The starting design is an antibody Fv against a carrier domain-containing protein. It sits on a mostly helical face of the target, with the heavy chain's CDR-H2 at an acidic patch and the light chain's loops on neighbouring hydrophobic residues. The structures and all effects on binding are a prediction model's informed guesses, not measurements.

Target: MKDKILGTVSEILGLDINENSIMEDIDKWDSLKTLQIIMALDEKNISIPLEKIAKVKSVKDLIIFAEEGE

Starting design: VH: QVQLVQSGAEVKKPGASVKVSCKASGYTFTSSLMNWVRQAPGQGLEWMGWIYPGSGRTNYAQKVQGRVTMTADTSTSTAYMDLRSLRSDDTAVYYCARLVYVFEEYSPDDLGVWGQGTTVTVSS VL: DIVMTQTPLSLSVTPGQPASISCKSSQSLEDSDGLNTLYWYLQKPGQPPQLLIYEVSNRASGVPDRFSGSGSGTDFTLKISRVEAEDVGIYYCMQGGILQSTFGQGTKVEIK

Predicted complex (target, then binder):
């Protein structure tokens, strides 16, 4: 799961990232990018609720929210 | 050419269900949102929700939450909207439509394509 | 939910004269961080809606340059510099959020 999330975030942002990456440090990462990441994760059978978009501030948040939906 | 072709008119009684189909062509069906919008006679446009056919994820307008199910059949590039427990105020023209981008890969010219509409009449 | 309010709801225009339609959102679309923007549609009698303006100010393909959109934040405007007979119909603004979309009430434009 974690590796798919990291790969998807890296692909959507066009950047190398790790599990400690946060939105505040990454100018390209806005709410539209978060939505694109969530939608791309859906295609990989990783489901994150759309109401979580405003709460996502980091890669760790994506991992936590994905694990809660398991 | 992007096209959305809908199923024909329906006449239903209160309490019944209706299932409207929308066959898509000319674009990648699985990578785009399919929206449903209705218009009661003499009234404005009311957004009902969308489906993302690539995953089956849906997002419904609060007013129809609990009564609507949107599905997609990727093998036929067809979206469906099923509205249950019909009331007379569900009488409307129902449209499938492409309304917004999620991803930047596709042309602005493909934005704003609507189906021809499906009239659903609910009367006793 | 974001509420979209159009004014006027009805407009009767002499051919060749300008028309202006206002659309106000209950929340700023500028603070949406890329999620929401503003669209304009025309619904001619007996037809599905057709896109006129996307993302506030961009004309859709085939839309004449007498149509222009402007605005930001909560206040948006559609202008028709010279109304023609083919412009008759109901104009809708739409807040196009990827999560949800919301239409204004519509503005009926007629030729007098």
């Amino acid at each position: 799961m974690k590796d798919k999330i990291l790969g998807t975030v890296s692909e959507i942002l066009g950047l190398d990232i790790n599990e400690n990456s946060i939105m505040e440090d990454i100018d390209k990462w806005d709410s539209l990018k978060t939505l694109q990441i969530i939608m791309a994760l859906d295609e990989k059978n990783i489901s994150i609720p759309l109401e979580k978009i405003a709460k996502v501030k980091s890669v760790k948040d994506l991992i936590i929210f994905a694990e809660e939906g398991e | 050419q992007v096209q959305l072709v809908q199923s024909g008119a329906e006449v239903k009684k209160p309490g019944a269900s209706v299932k409207v189909s929308c066959k898509a062509s000319g674009y990648t069906f699985t990578s785009s949102l399919m929206n449903w919008v209705r218009q009661a006679p003499g009234q404005g446009l009311e957004w009902m929700g969308w489906i993302y056919p690539g995953s089956g994820r849906t997002n419904y307008a609060q007013k129809v939450q609990g009564r609507v199910t949107m599905t997609a059949d990727t093998s036929t590039s067809t979206a469906y909207m099923d509205l249950r427990s019909l009331r007379s105020d569900d009488t409307a023209v129902y449209y499938c439509a492409r309304l917004v981008y999620v991803f930047e890969e596709y042309s602005p010219d493909d934005l704003g394509v609507w189906g021809q509409g499906t009239t659903v009449t609910v009367s006793s | 939910d974001i509420v979209m309010t159009q004014t006027p709801l009805s407009l009767s225009v002499t051919p060749g004269q300008p028309a202006s339609i206002s659309c106000k959102s209950s929340q700023s679309l500028e603070d949406s961080d890329g999620l929401n923007t503003l669209y304009w549609y025309l619904q001619k009698p007996g037809q599905p809606p057709q896109l006129l303006i996307y993302e506030v100010s961009n004309r859709a393909s085939g839309v004449p340059d007498r149509f222009s959109g402007s605005g930001s934040g909560t206040d948006f405007t559609l202008k028709i510099s010279r109304v023609e007979a083919e412009d008759v119909g109901i104009y809708y603004c739409m807040q196009g959020g990827i999560l949800q979309s919301t239409f204004g009430q519509g503005t009926k434009v007629e030729i007098k």

Binder residues carry H: or L: and are numbered sequentially along each chain. Residues without a prefix are the target's.

Round 1 makes H:S55->G in CDR-H2 and L:L35->I in CDR-L1. The serine hydrogen-bonds to D42, and the leucine rests on S31 and L35. The variant is predicted to be a far worse binder than the starting design. No reliable pose emerges, so the lost hydroxyl and the reshaped leucine cannot be judged separately.

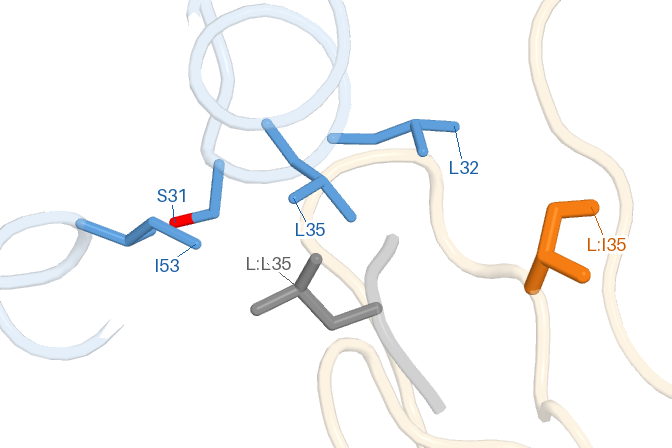
L:L35->I overlaid on the earlier pose near S31 and L35, with the old side chain gray, the new one orange and target residues blue. Only one of the repeated predictions is pictured each time, with dashes for its possible hydrogen bonds; the text follows the consensus of the predictions, so the two can differ.

Round 2 pairs H:R57->V with L:L35->S. Besides the leucine, this replaces a CDR-H2 arginine that salt-bridges D42, lies against L50 and hydrogen-bonds to the I48 backbone. The mutations are expected to lower affinity sharply. The model cannot place the variant with confidence, plausibly because valine lacks arginine's reach and charge, and serine offers little hydrophobic surface.

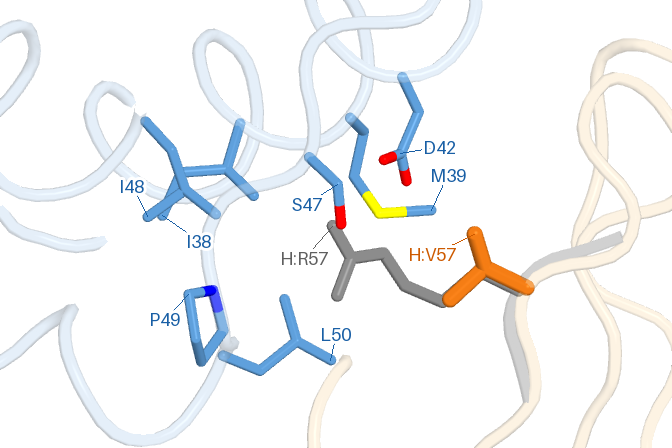
H:R57->V overlaid on the earlier pose near D42, I48 and L50.

Round 3 tries H:Y52->W and H:S55->D. The CDR-H2 tyrosine lies on M39 and hydrogen-bonds to E43, while the serine bonds to D42. The modelled interaction is greatly weakened, and the pose is uncertain. Tryptophan lacks the hydroxyl, and aspartate may be repelled by the acidic patch.

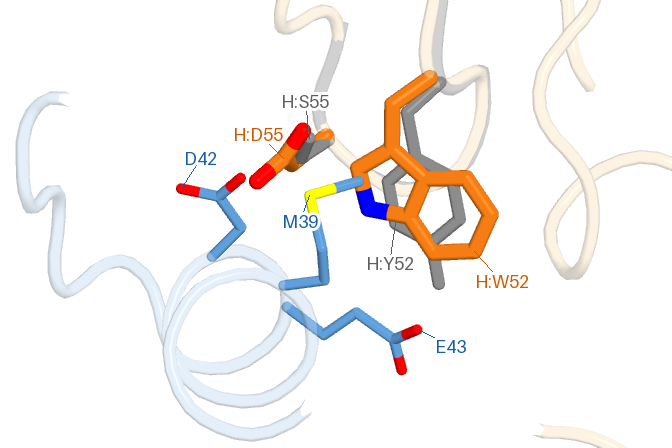
H:Y52->W and H:S55->D overlaid on the earlier pose near M39, D42 and E43.

Round 4 combines H:W50->I and L:L35->T. The CDR-H2 tryptophan covers M39 and L50, and the leucine meets S31 and L35. The binder is predicted to bind much more loosely, with no dependable pose. Both side chains shrink, probably leaving hydrophobic surface uncovered.

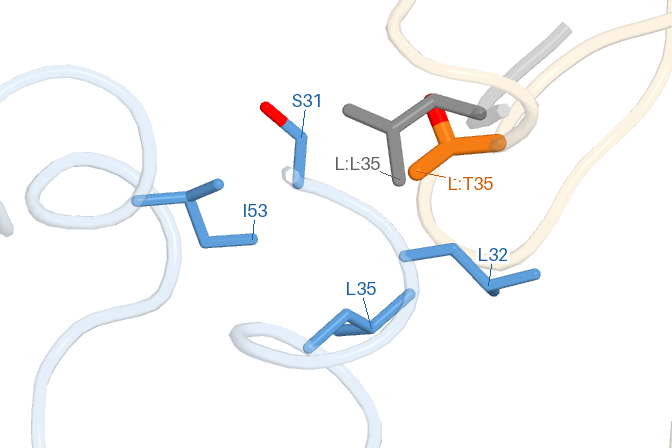
L:L35->T overlaid on the earlier pose near S31 and L35.

Round 5 makes H:S55->H and H:V102->L. The serine bonds to D42, and the CDR-H3 valine bonds through its backbone to Q36. The variant is a far worse predicted binder than the starting design. Leucine keeps the backbone bond and reaches L35, but histidine touches D42 without bonding. H:Y52 no longer presses on E43, and L:D33 loses its bond to the S31 backbone, so the bulkier residues may disturb the fit.

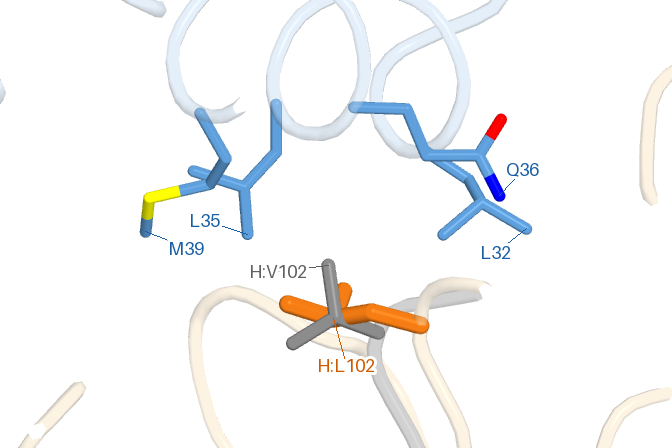
H:V102->L near L35 and Q36.

Round 6 introduces H:L33->F in CDR-H1 and L:G34->P in CDR-L1. The leucine only grazes M39, as the glycine does L32. The pair is expected to raise affinity and becomes the best design so far. The pose shifts, with phenylalanine on L35 and M39 and proline against S31, I53 and A54. H:V102 loses its bond to Q36, but L:D33 escapes the like charge of D30. Fuller hydrophobic packing probably helps, though neither mutation is tested alone.

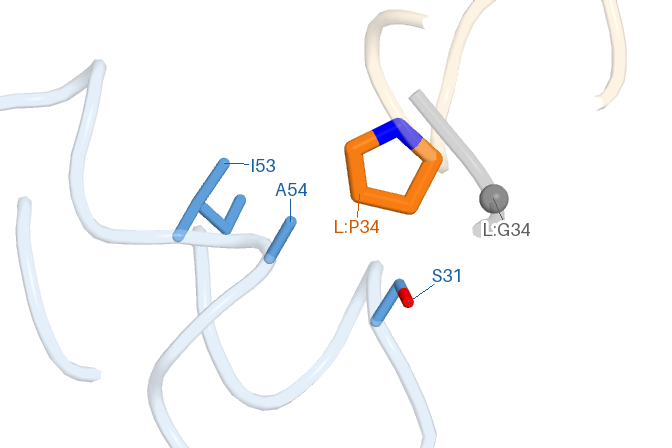
L:G34->P near S31, I53 and A54, with the old binder overlaid on the new pose.

Round 7 adds H:Y101->F in CDR-H3 and L:L38->V in CDR-L1. The tyrosine touches L32, while the leucine has no lasting contact with the target. The modelled interaction is strengthened, and both mutations are kept. Phenylalanine meets L32 and L35, and valine stays off the target. A ring without a hydroxyl may suit these leucines, although valine could contribute indirectly.

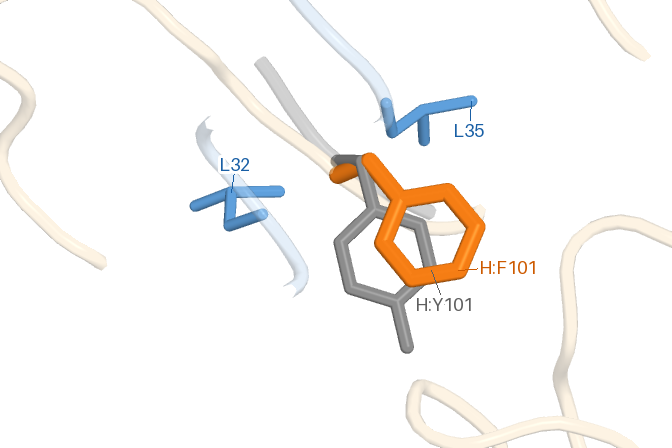
H:Y101->F near L32 and L35.

Round 8 tries L:P34->K and L:L35->F. The proline sits on S31, I53 and A54, and the leucine on S31, L32 and L35. Predicted binding is looser than for the best design so far. Phenylalanine keeps the leucine's partners and adds I53, but lysine finds no stable contact. Losing the proline's compact fit may outweigh that addition.

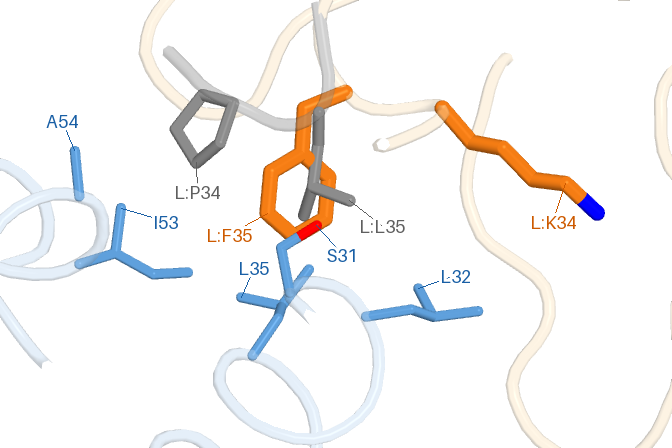
L:P34->K and L:L35->F near S31, L35, I53 and A54.

Round 9 makes H:Y52->T and H:R57->D. The tyrosine lies on M39 and E43, and the arginine spans M39, D42, L50 and the I48 backbone. The variant is predicted to be a far worse binder and has no convincing pose. Aspartate presumably turns attraction to D42 into repulsion, while threonine gives up the ring.

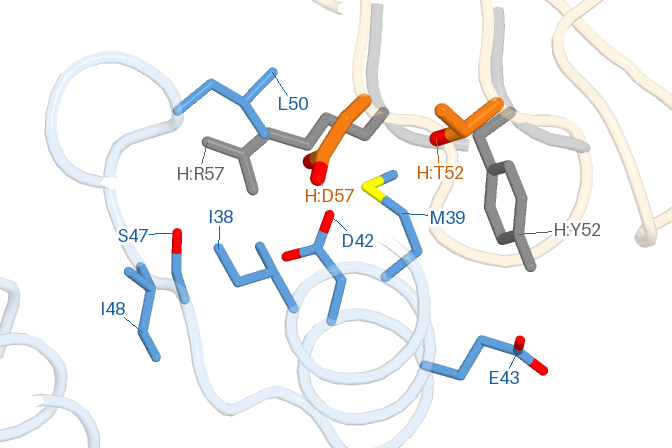
H:Y52->T and H:R57->D overlaid on the earlier pose near M39, D42 and E43.

Round 10 makes H:V100->N and H:F103->W in CDR-H3. The valine does not engage the target, whereas the phenylalanine contacts L32, L35 and Q36. The mutations are expected to raise affinity, giving a new best design so far. Tryptophan extends to M39, asparagine stays out of contact, and H:E105 gains a hydrogen bond to Q36. H:Y52 lets go of E43, and H:S55 stops bonding to D42. The broader ring is a likely, though unisolated, source of the gain.

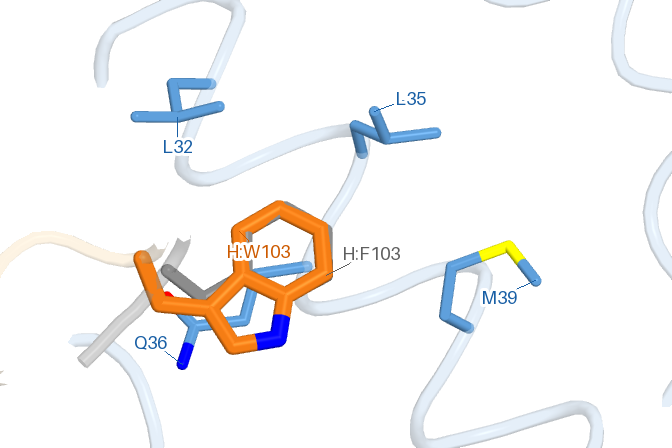
H:F103->W near L32, L35, Q36 and M39.

Round 11 pairs H:S55->G with L:L35->V. The serine now simply rests against D42 and E43, and the leucine against S31, L32 and L35. The modelled interaction is roughly preserved, and the best design so far stands. Glycine only brushes the acids, valine trades L32 for I53, and L:I98 also reaches I53, while the H:R57 salt bridge disappears. Given round 1, the tolerance may reflect the improved interface elsewhere or a difference between valine and isoleucine.

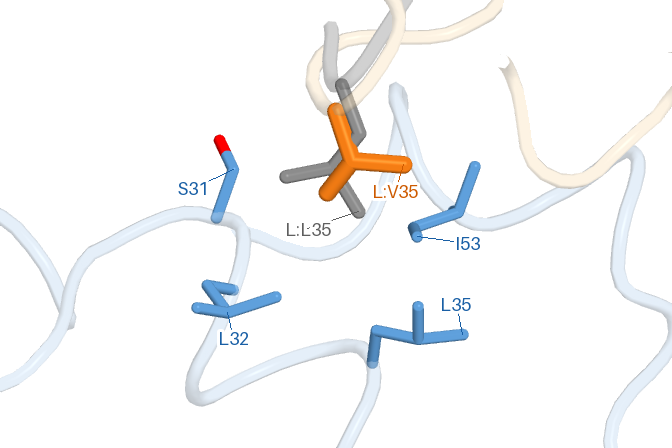
L:L35->V near S31, L32, L35 and I53.

Round 12 tries H:W50->V and H:Y52->V. Both rings lie on M39, and the tryptophan also covers L50. The binder is predicted to bind far more loosely. H:V50 falls out of contact, H:V52 only skims M39 and L50, and H:R57 no longer lies against M39 and D42. Valines seem too short to fill the space the rings occupied.

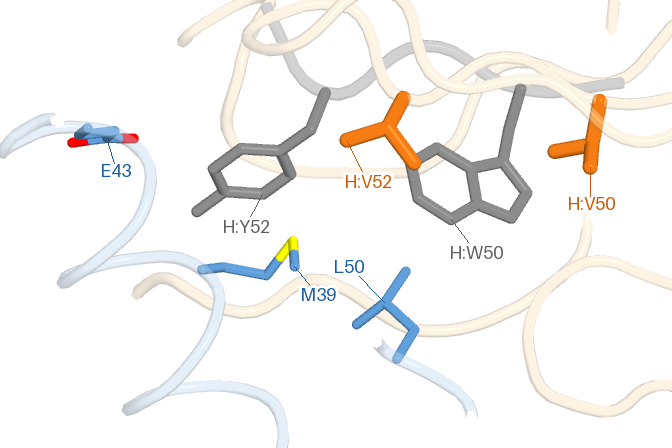
H:W50->V and H:Y52->V near M39, E43 and L50.

Round 13 combines H:W50->M and H:R57->W. The old tryptophan covers M39 and L50, which the arginine also touches while bonding to D42 and the I48 backbone. The variant is a much worse predicted binder than the best design so far. Methionine makes no lasting contact, the new tryptophan keeps only L50, and H:F33 moves from L35 and M39 to L50. Hydrophobic bulk alone apparently cannot replace the original shapes and polar bonds.

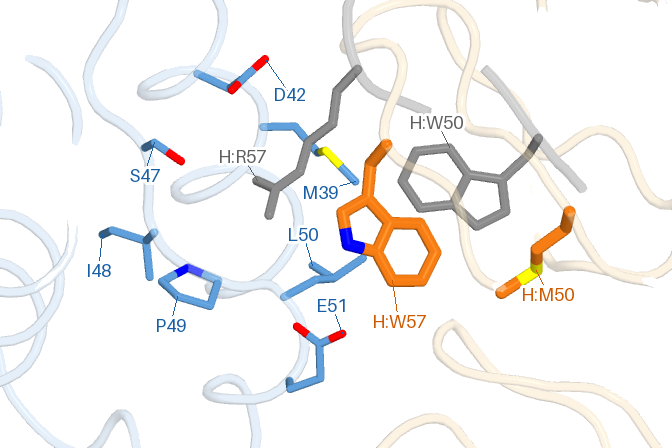
H:W50->M and H:R57->W near M39, D42, I48 and L50.

Round 14 makes H:Y52->H and L:I98->L. The tyrosine touches M39, and the CDR-L3 isoleucine touches L35 and L50. The pair is expected to lower affinity greatly. Both replacements keep those partners and leucine adds I53, so their own contacts do not explain the drop. Elsewhere, H:W50 loses M39 and H:E104 no longer rests on K33, hinting at a wider change in fit.

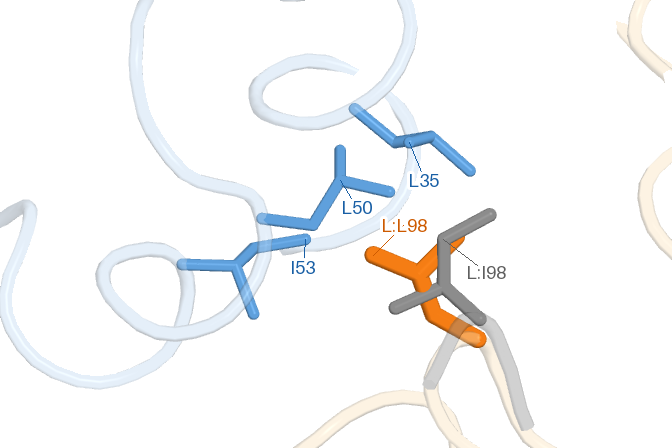
L:I98->L near L35, L50 and I53.

Round 15 tries H:G54->N and H:W103->Q. The CDR-H2 glycine grazes E43, and the tryptophan spreads over L32, L35, Q36 and M39. The modelled interaction is greatly weakened. Asparagine hydrogen-bonds to E43 and H:S55 regains its bond to D42, but glutamine only brushes Q36, and H:E105 loses its bond there. The new polar bonds probably cannot repay the loss of the large ring.

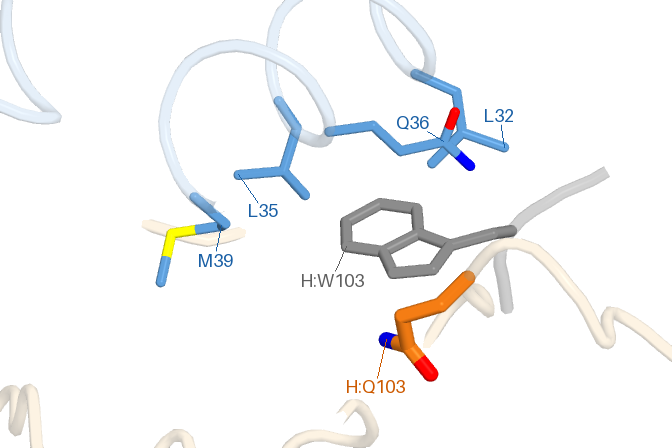
H:W103->Q near L32, L35, Q36 and M39.

The best design overall comes from round 10 and carries H:L33->F, H:V100->N, H:Y101->F, H:F103->W, L:G34->P and L:L38->V. It is predicted to bind far better than the start, with a confidently modelled interface.

Final design: VH: QVQLVQSGAEVKKPGASVKVSCKASGYTFTSSFMNWVRQAPGQGLEWMGWIYPGSGRTNYAQKVQGRVTMTADTSTSTAYMDLRSLRSDDTAVYYCARLNFVWEEYSPDDLGVWGQGTTVTVSS VL: DIVMTQTPLSLSVTPGQPASISCKSSQSLEDSDPLNTVYWYLQKPGQPPQLLIYEVSNRASGVPDRFSGSGSGTDFTLKISRVEAEDVGIYYCMQGGILQSTFGQGTKVEIK

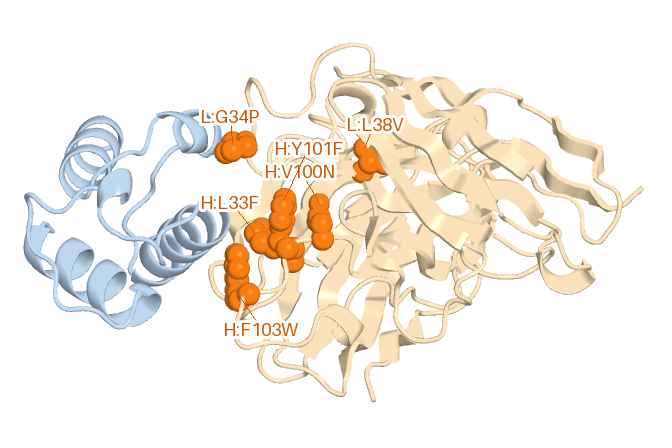
The final complex, with the target pale blue, the binder pale orange and side chains that differ from the start as orange spheres.

For this target, the predictions favor broad aromatic cover of L32, L35, M39 and L50, supplied by H:F33, H:W50, H:Y52, H:F101 and H:W103. On the light chain, they favor compact L:P34 against S31, I53 and A54, with aliphatic residues at L:35, L:98 and L:99. Around this core, the favored design has H:R57 reaching D42 and the I48 backbone, H:E104 salt-bridging K33 and H:E105 bonding to Q36. H:55 seems best kept small and neutral.

The predictions argue against placing acids near D42 and E43, replacing H:R57, or trading the rings at H:50, H:52 and H:103 for smaller side chains. Because every mutation came paired with another, these preferences for single positions remain inferences.